Q: What surface does this 77-residue minibinder cover on its target, a BolA family transcriptional regulator from Betaproteobacteria?

The target sequence is: MNHVSSSLPPENSGSPESPAGDTAAQIDALLRAELAPSQLTVRDDSALHAGHPGAASGGGHYHVTIVSERFAGASRVARHRMVYDALRSLFPMRIHALAVSAFTEQEYSAQ

The starting binder is: QKEYNLDEIISIVYSGLYSESYLKSVAADLEDPESFFKQLEQAKKEVAGLPKKDARKFAKSVNKFKKLLIKELKKLQ

A: It covers a target helix bearing R76, V77, H80, R81 and Y84, and reaches F91 in a loop and A99 and V100 in a strand. This surface mixes positive charges with nonpolar patches. The binder lays its first helix across it, while its third and fourth helices and the loop between them gather near the target's V77. All structures and effects on binding discussed here are computed, not measured.

Q: What does S11D do in the binder's first helix?

A: It is expected to enhance affinity greatly. Serine hydrogen-bonds to the target's H80 and V100 backbone and rests against A99. Aspartate keeps those contacts, adds a hydrogen bond to Y84 and reaches L98. Nearby, binder S15 gains hydrogen bonds to the target's Y84 and L98 backbone, and binder L17 meets target A97. A short hydrogen-bond acceptor seems well placed between the target's helix and strand. This mutant becomes the incumbent, the best design so far and the basis for further substitutions.

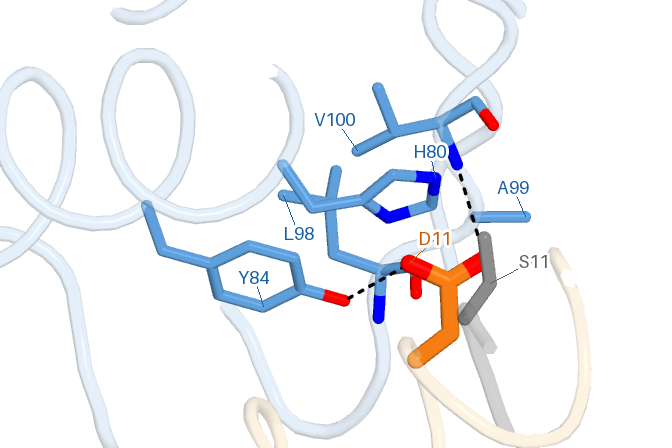
Binder substitution S11D, with the old side chain in gray, the new one in orange, and target residues H80, Y84, L98, A99 and V100 in blue. The close-ups each come from a single predicted structure, whose polar contacts are dashed; the text follows the consensus of the predictions, so the two can differ.

Q: How does A43R fare in the third helix?

A: A large reduction in affinity is expected. Alanine only grazes the target's V77, and with arginine the binder cannot be placed reliably. A long, positive side chain may be unwelcome so near the target's R76, though there are no dependable new contacts to confirm that. The incumbent keeps alanine.

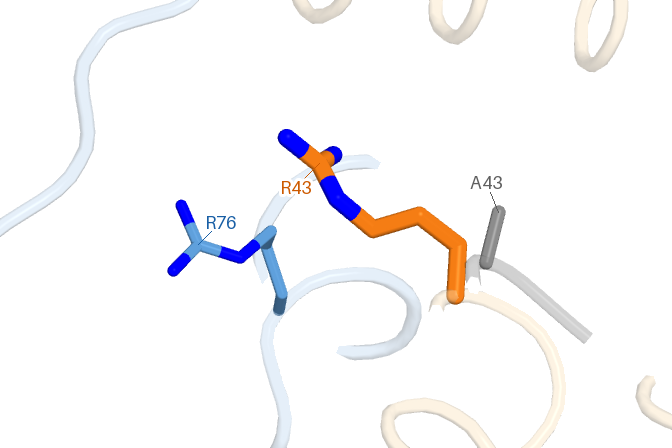
A43R beside target R76, with the mutant laid onto the earlier design's pose.

Q: And S15W, in the first helix?

A: This substitution is expected to reduce affinity sharply. Serine's small hydroxyl group suits its hydrogen bonds to the target's Y84 and L98 backbone. The tryptophan mutant has no trustworthy modelled arrangement, plausibly because the bulky ring both removes the hydroxyl and crowds the strand. Serine stays.

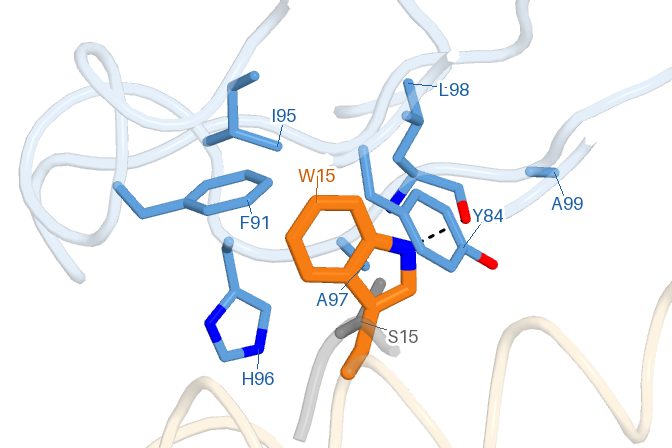
S15W among target residues Y84, F91, I95, H96, A97, L98 and A99.

Q: What about P51I, in the loop after the third helix?

A: Affinity is expected to fall steeply, so proline is retained. It makes only glancing contact with the target's R81, which hardly explains why the isoleucine mutant lacks a convincing bound position. Proline restricts the backbone, and its job may be to shape the binder's own loop.

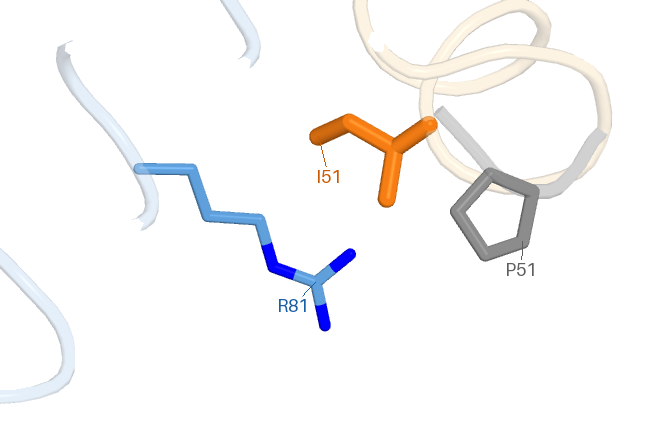
P51I near target R81, with the mutant superimposed on the earlier design's pose.

Q: What happens with F58L in the fourth helix?

A: It is expected to reduce affinity substantially. Phenylalanine lies against the target's V77, whereas the leucine mutant yields no reliable complex. Leucine is also hydrophobic, but it may be too small, or the wrong shape, to fill the space the ring occupies. The incumbent is unchanged.

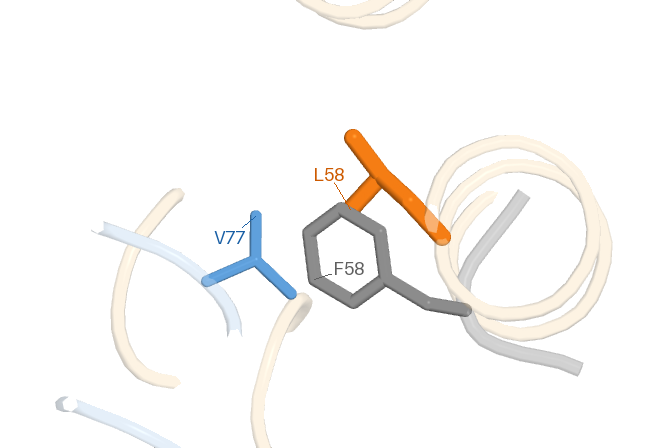
F58L next to target V77.

Q: What is the prediction for D11E in the first helix?

A: The expected effect is a large reduction in affinity. Aspartate hydrogen-bonds to the target's H80, Y84 and V100 backbone, but with glutamate the binder's placement becomes uncertain. Since the charge is the same, the likely problem is reach: an extra methylene could carry the carboxylate past its partners. Aspartate is kept.

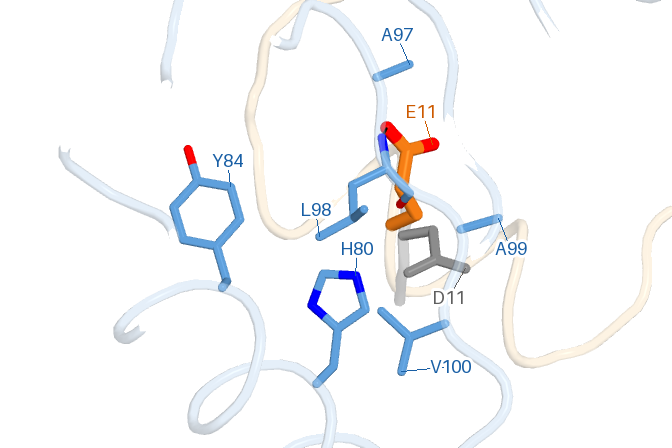
D11E with target residues H80, Y84, A97, L98, A99 and V100.

Q: How does E20P, in the second helix, compare?

A: It is expected to enhance affinity. Glutamate has no lasting contact with the target, while proline settles against the target's P92, and the binder shifts position. Binder S15 now touches target A97, and binder Y18 meets target Y84 and hydrogen-bonds to D85. In exchange, binder D11 gives up its bond to target H80 and its contact with L98, and binder Y14 leaves target V77.

Proline offers a compact nonpolar surface and often suits the start of a helix, so the benefit could come from packing, stiffening or the shift itself. The incumbent now carries S11D and E20P.

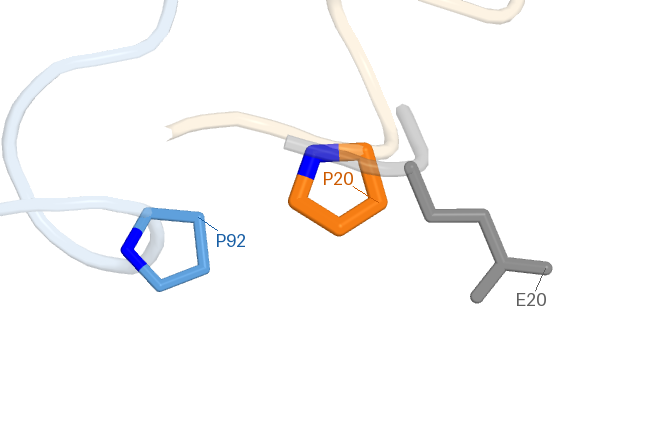
E20P beside target P92, with the old binder laid onto the new pose.

Q: What does D11V do to that design?

A: It is expected to reduce affinity markedly. Aspartate's hydrogen bonds to the target's Y84 and V100 backbone give way to valine's nonpolar contacts with H80, Y84, F91 and L98. The binder moves: its D7 loses packing against target R76 and reaches V100 and S101, while its S15 loses the bond to target Y84. Hydrophobic contact apparently cannot replace the polar network here, and aspartate remains.

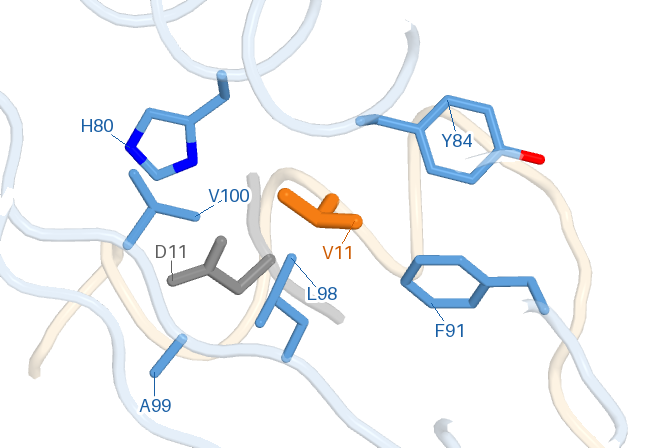
D11V amid target residues H80, Y84, F91, L98, A99 and V100.

Q: What about Y18L, at the end of the first helix?

A: Affinity is expected to stay about the same. Tyrosine lies against the target's Y84, R88 and F91 and hydrogen-bonds to D85. Leucine keeps only R88 and F91, while binder D7 and D11 gain hydrogen bonds to target H80. Either those gains compensate, or tyrosine's extra contacts add little. The incumbent stands.

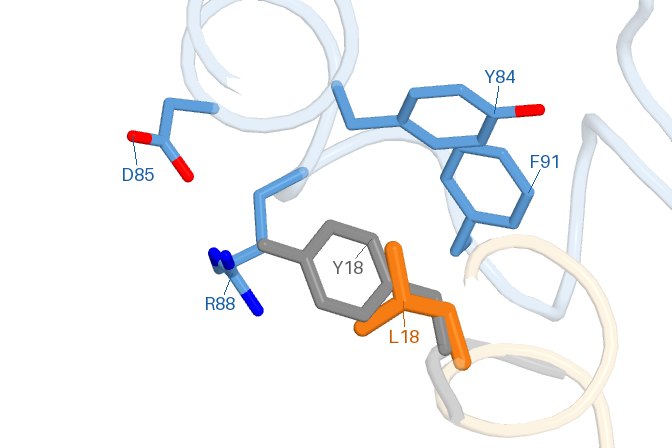
Y18L with target residues Y84, D85, R88 and F91.

Q: And Y18Q at the same position?

A: No appreciable change in affinity is expected, and the substitution is not adopted. Of tyrosine's partners on the target, glutamine retains just F91. Elsewhere, binder S25 meets target P53, and binder S15 loses target A97. An aromatic ring appears unnecessary at this position.

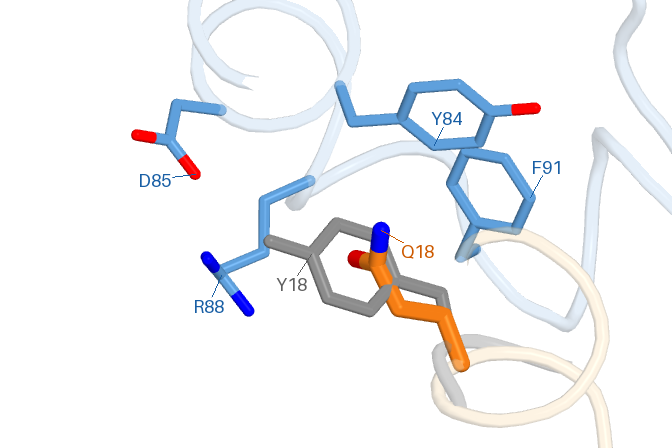
Y18Q alongside target residues Y84, D85, R88 and F91.

Q: How does L6A fare, early in the first helix?

A: It is expected to leave affinity essentially unchanged. Leucine leans on the target's R76, which alanine scarcely reaches. Binder S21 gains a hydrogen bond to target S57, and binder S15 parts from target A97. Leucine's contribution seems modest, perhaps because binder D7 and I10 also engage that arginine. The incumbent keeps leucine.

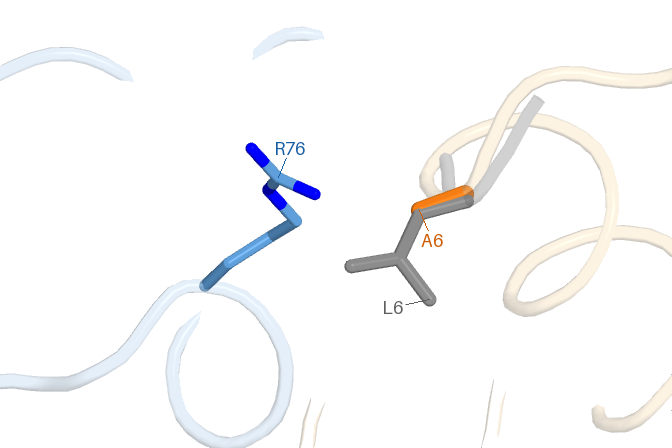
L6A next to target R76.

Q: What follows from Y18N in the first helix?

A: Its expected affinity is on a par with the incumbent's, so tyrosine stays. Asparagine loses the target's Y84 and D85 but still touches F91, and it hydrogen-bonds to R88 where tyrosine packed against it. Arginine has both a hydrocarbon stem and a polar tip, which may let it accept either kind of neighbor.

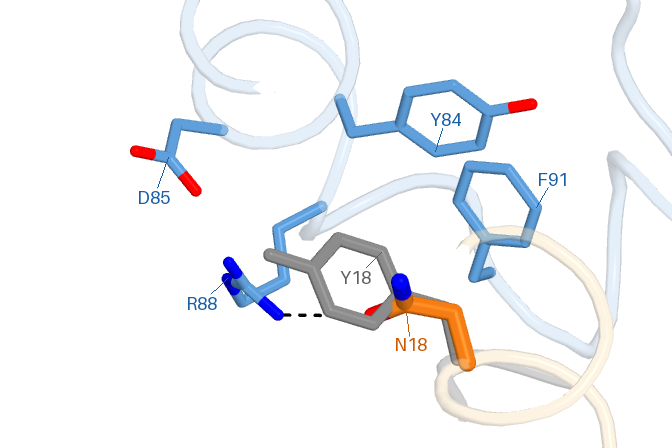
Y18N near target residues Y84, D85, R88 and F91.

Q: What if the substitution is Y18V?

A: Again, little difference in affinity is expected. Like leucine, valine holds on to the target's R88 and F91 and lets go of Y84 and D85, while binder D7 and D11 pick up hydrogen bonds to target H80. A small branched side chain seems sufficient, but it does not displace the incumbent.

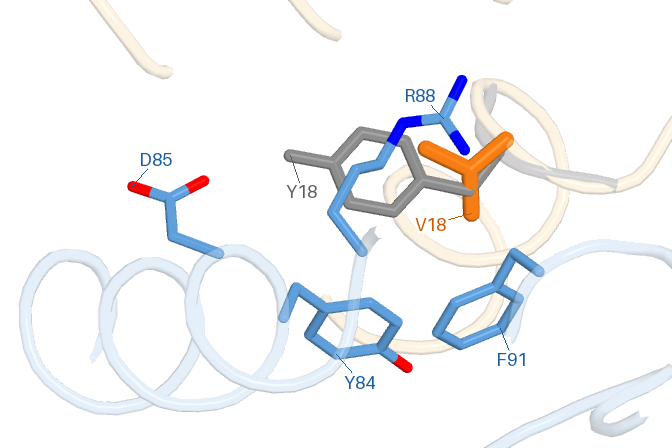
Y18V beside target residues Y84, D85, R88 and F91.

Q: What does S21N do in the second helix?

A: The mutant is expected to bind about as well as the incumbent. Serine hydrogen-bonds to the target's H96, whereas asparagine only brushes the target's H96 and S57. That bond may be worth little, as is common where water can take a partner's place. Serine is retained.

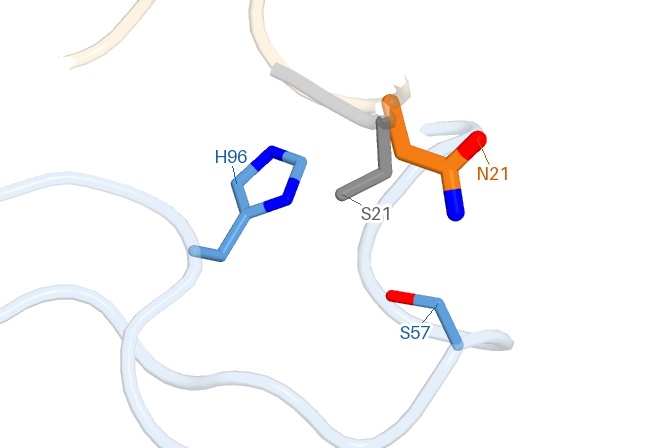
S21N with target residues S57 and H96.

Q: And D54E, in the fourth helix?

A: Expected affinity holds steady, and the incumbent does too. Both aspartate and glutamate hydrogen-bond to the target's S75, although binder S15 loses its contact with target A97 in the mutant. This site seems to have room for a longer acid, unlike binder position 11. Whether a substitution is conservative depends on its surroundings.

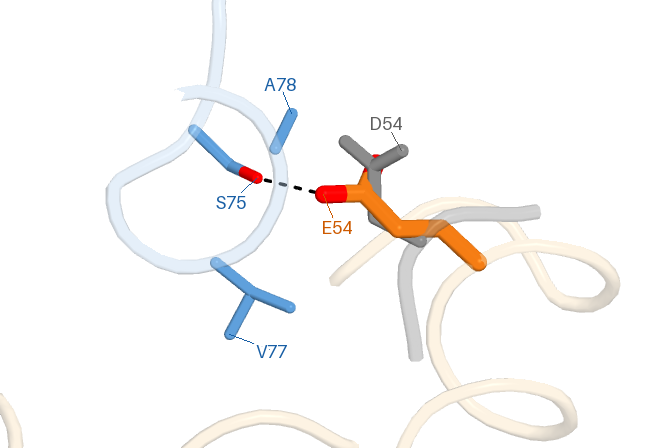
D54E near target residues S75, V77 and A78.

Q: How does Y18I compare, in the first helix?

A: It is expected neither to enhance nor to reduce affinity noticeably, and it is not carried forward. Isoleucine gives up the target's Y84, D85 and R88 and touches only F91. Every residue tried here keeps that contact, so its importance is untested, but tyrosine's other contacts look dispensable.

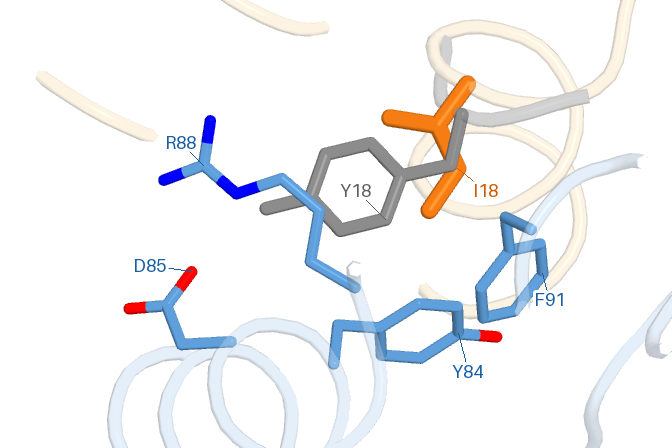
Y18I among target residues Y84, D85, R88 and F91.

Q: What about S19W, in the loop between the first two helices?

A: It is expected to reduce affinity severely. Serine sits against the target's H96 and hydrogen-bonds to its backbone. Tryptophan instead contacts Y84, F91, I95 and L98, and binder P20 loses target P92. Binder Y4 and I12 reach target P53, and binder D11 regains target H80, but these additions apparently cannot make up for disturbing the fit along the target's loop. Serine stays.

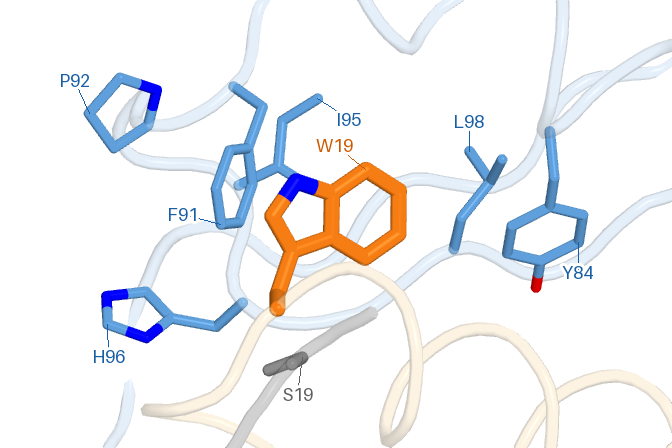
S19W with target residues Y84, F91, P92, I95, H96 and L98.

Q: And S19N in that loop?

A: Affinity is expected to be roughly unchanged. Asparagine preserves the bond to the target's H96 backbone, also bonds to its side chain, and touches P92. Meanwhile, binder P20 loses target P92, and binder S21 loses its bond to target H96. Set beside tryptophan, this suggests that the position suits a compact polar residue that maintains the backbone bond. The incumbent stands.

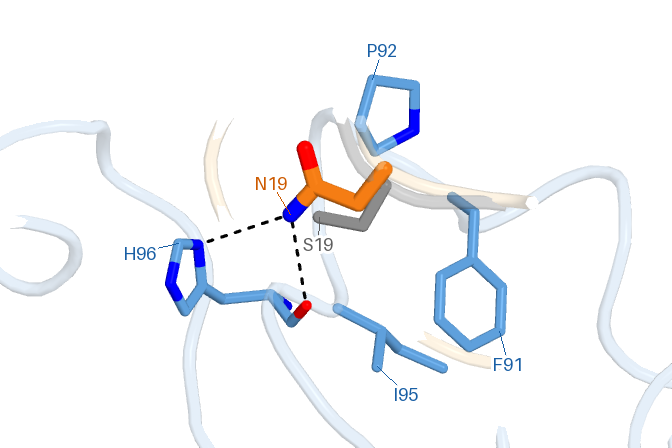
S19N beside target residues F91, P92, I95 and H96.

Q: Which design comes out best overall?

A: The mutant carrying S11D and E20P, which together are expected to enhance affinity greatly over the starting binder. Its interface is predicted with confidence.

Its sequence is: QKEYNLDEIIDIVYSGLYSPSYLKSVAADLEDPESFFKQLEQAKKEVAGLPKKDARKFAKSVNKFKKLLIKELKKLQ

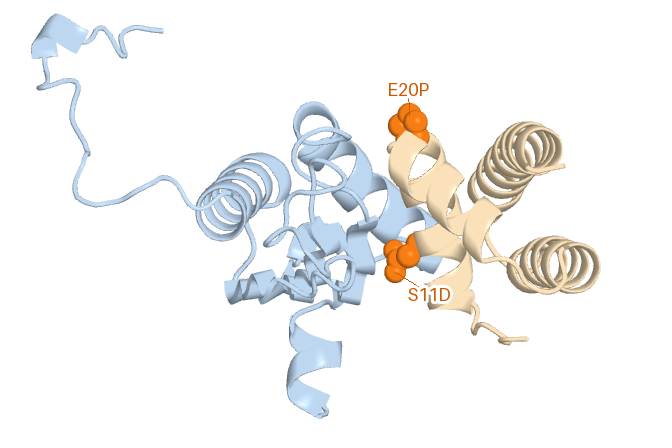
The whole final complex, with the target in pale blue, the binder in pale orange, and the side chains changed by S11D and E20P as orange spheres.

Q: What does this target want from a binder?

A: The predictions favor a first helix that spans the target's helix and strand. Binder D7 forms a salt bridge with target R76, while binder I10 and Y14 cover the target helix from R76 to Y84, though no substitution tests those positions. The clearest preferences are for short polar side chains: aspartate at binder position 11 and serine at 15, bonding to the target's Y84 and strand backbone, and serine or asparagine at 19, bonding to the target's H96 backbone. Proline is favored at binder position 20, against target P92, and at 51, possibly for loop shape. Phenylalanine is favored at 58, against target V77.

Binder position 18 accepts varied side chains, and 6, 21 and 54 tolerate the substitutions tried, with no expected gain in affinity. The predictions argue against glutamate or valine at 11, tryptophan at 15 or 19, arginine at 43, isoleucine at 51 and leucine at 58. Where the binder meets the target's backbone, they favor small, well-placed hydrogen-bonding groups over added bulk.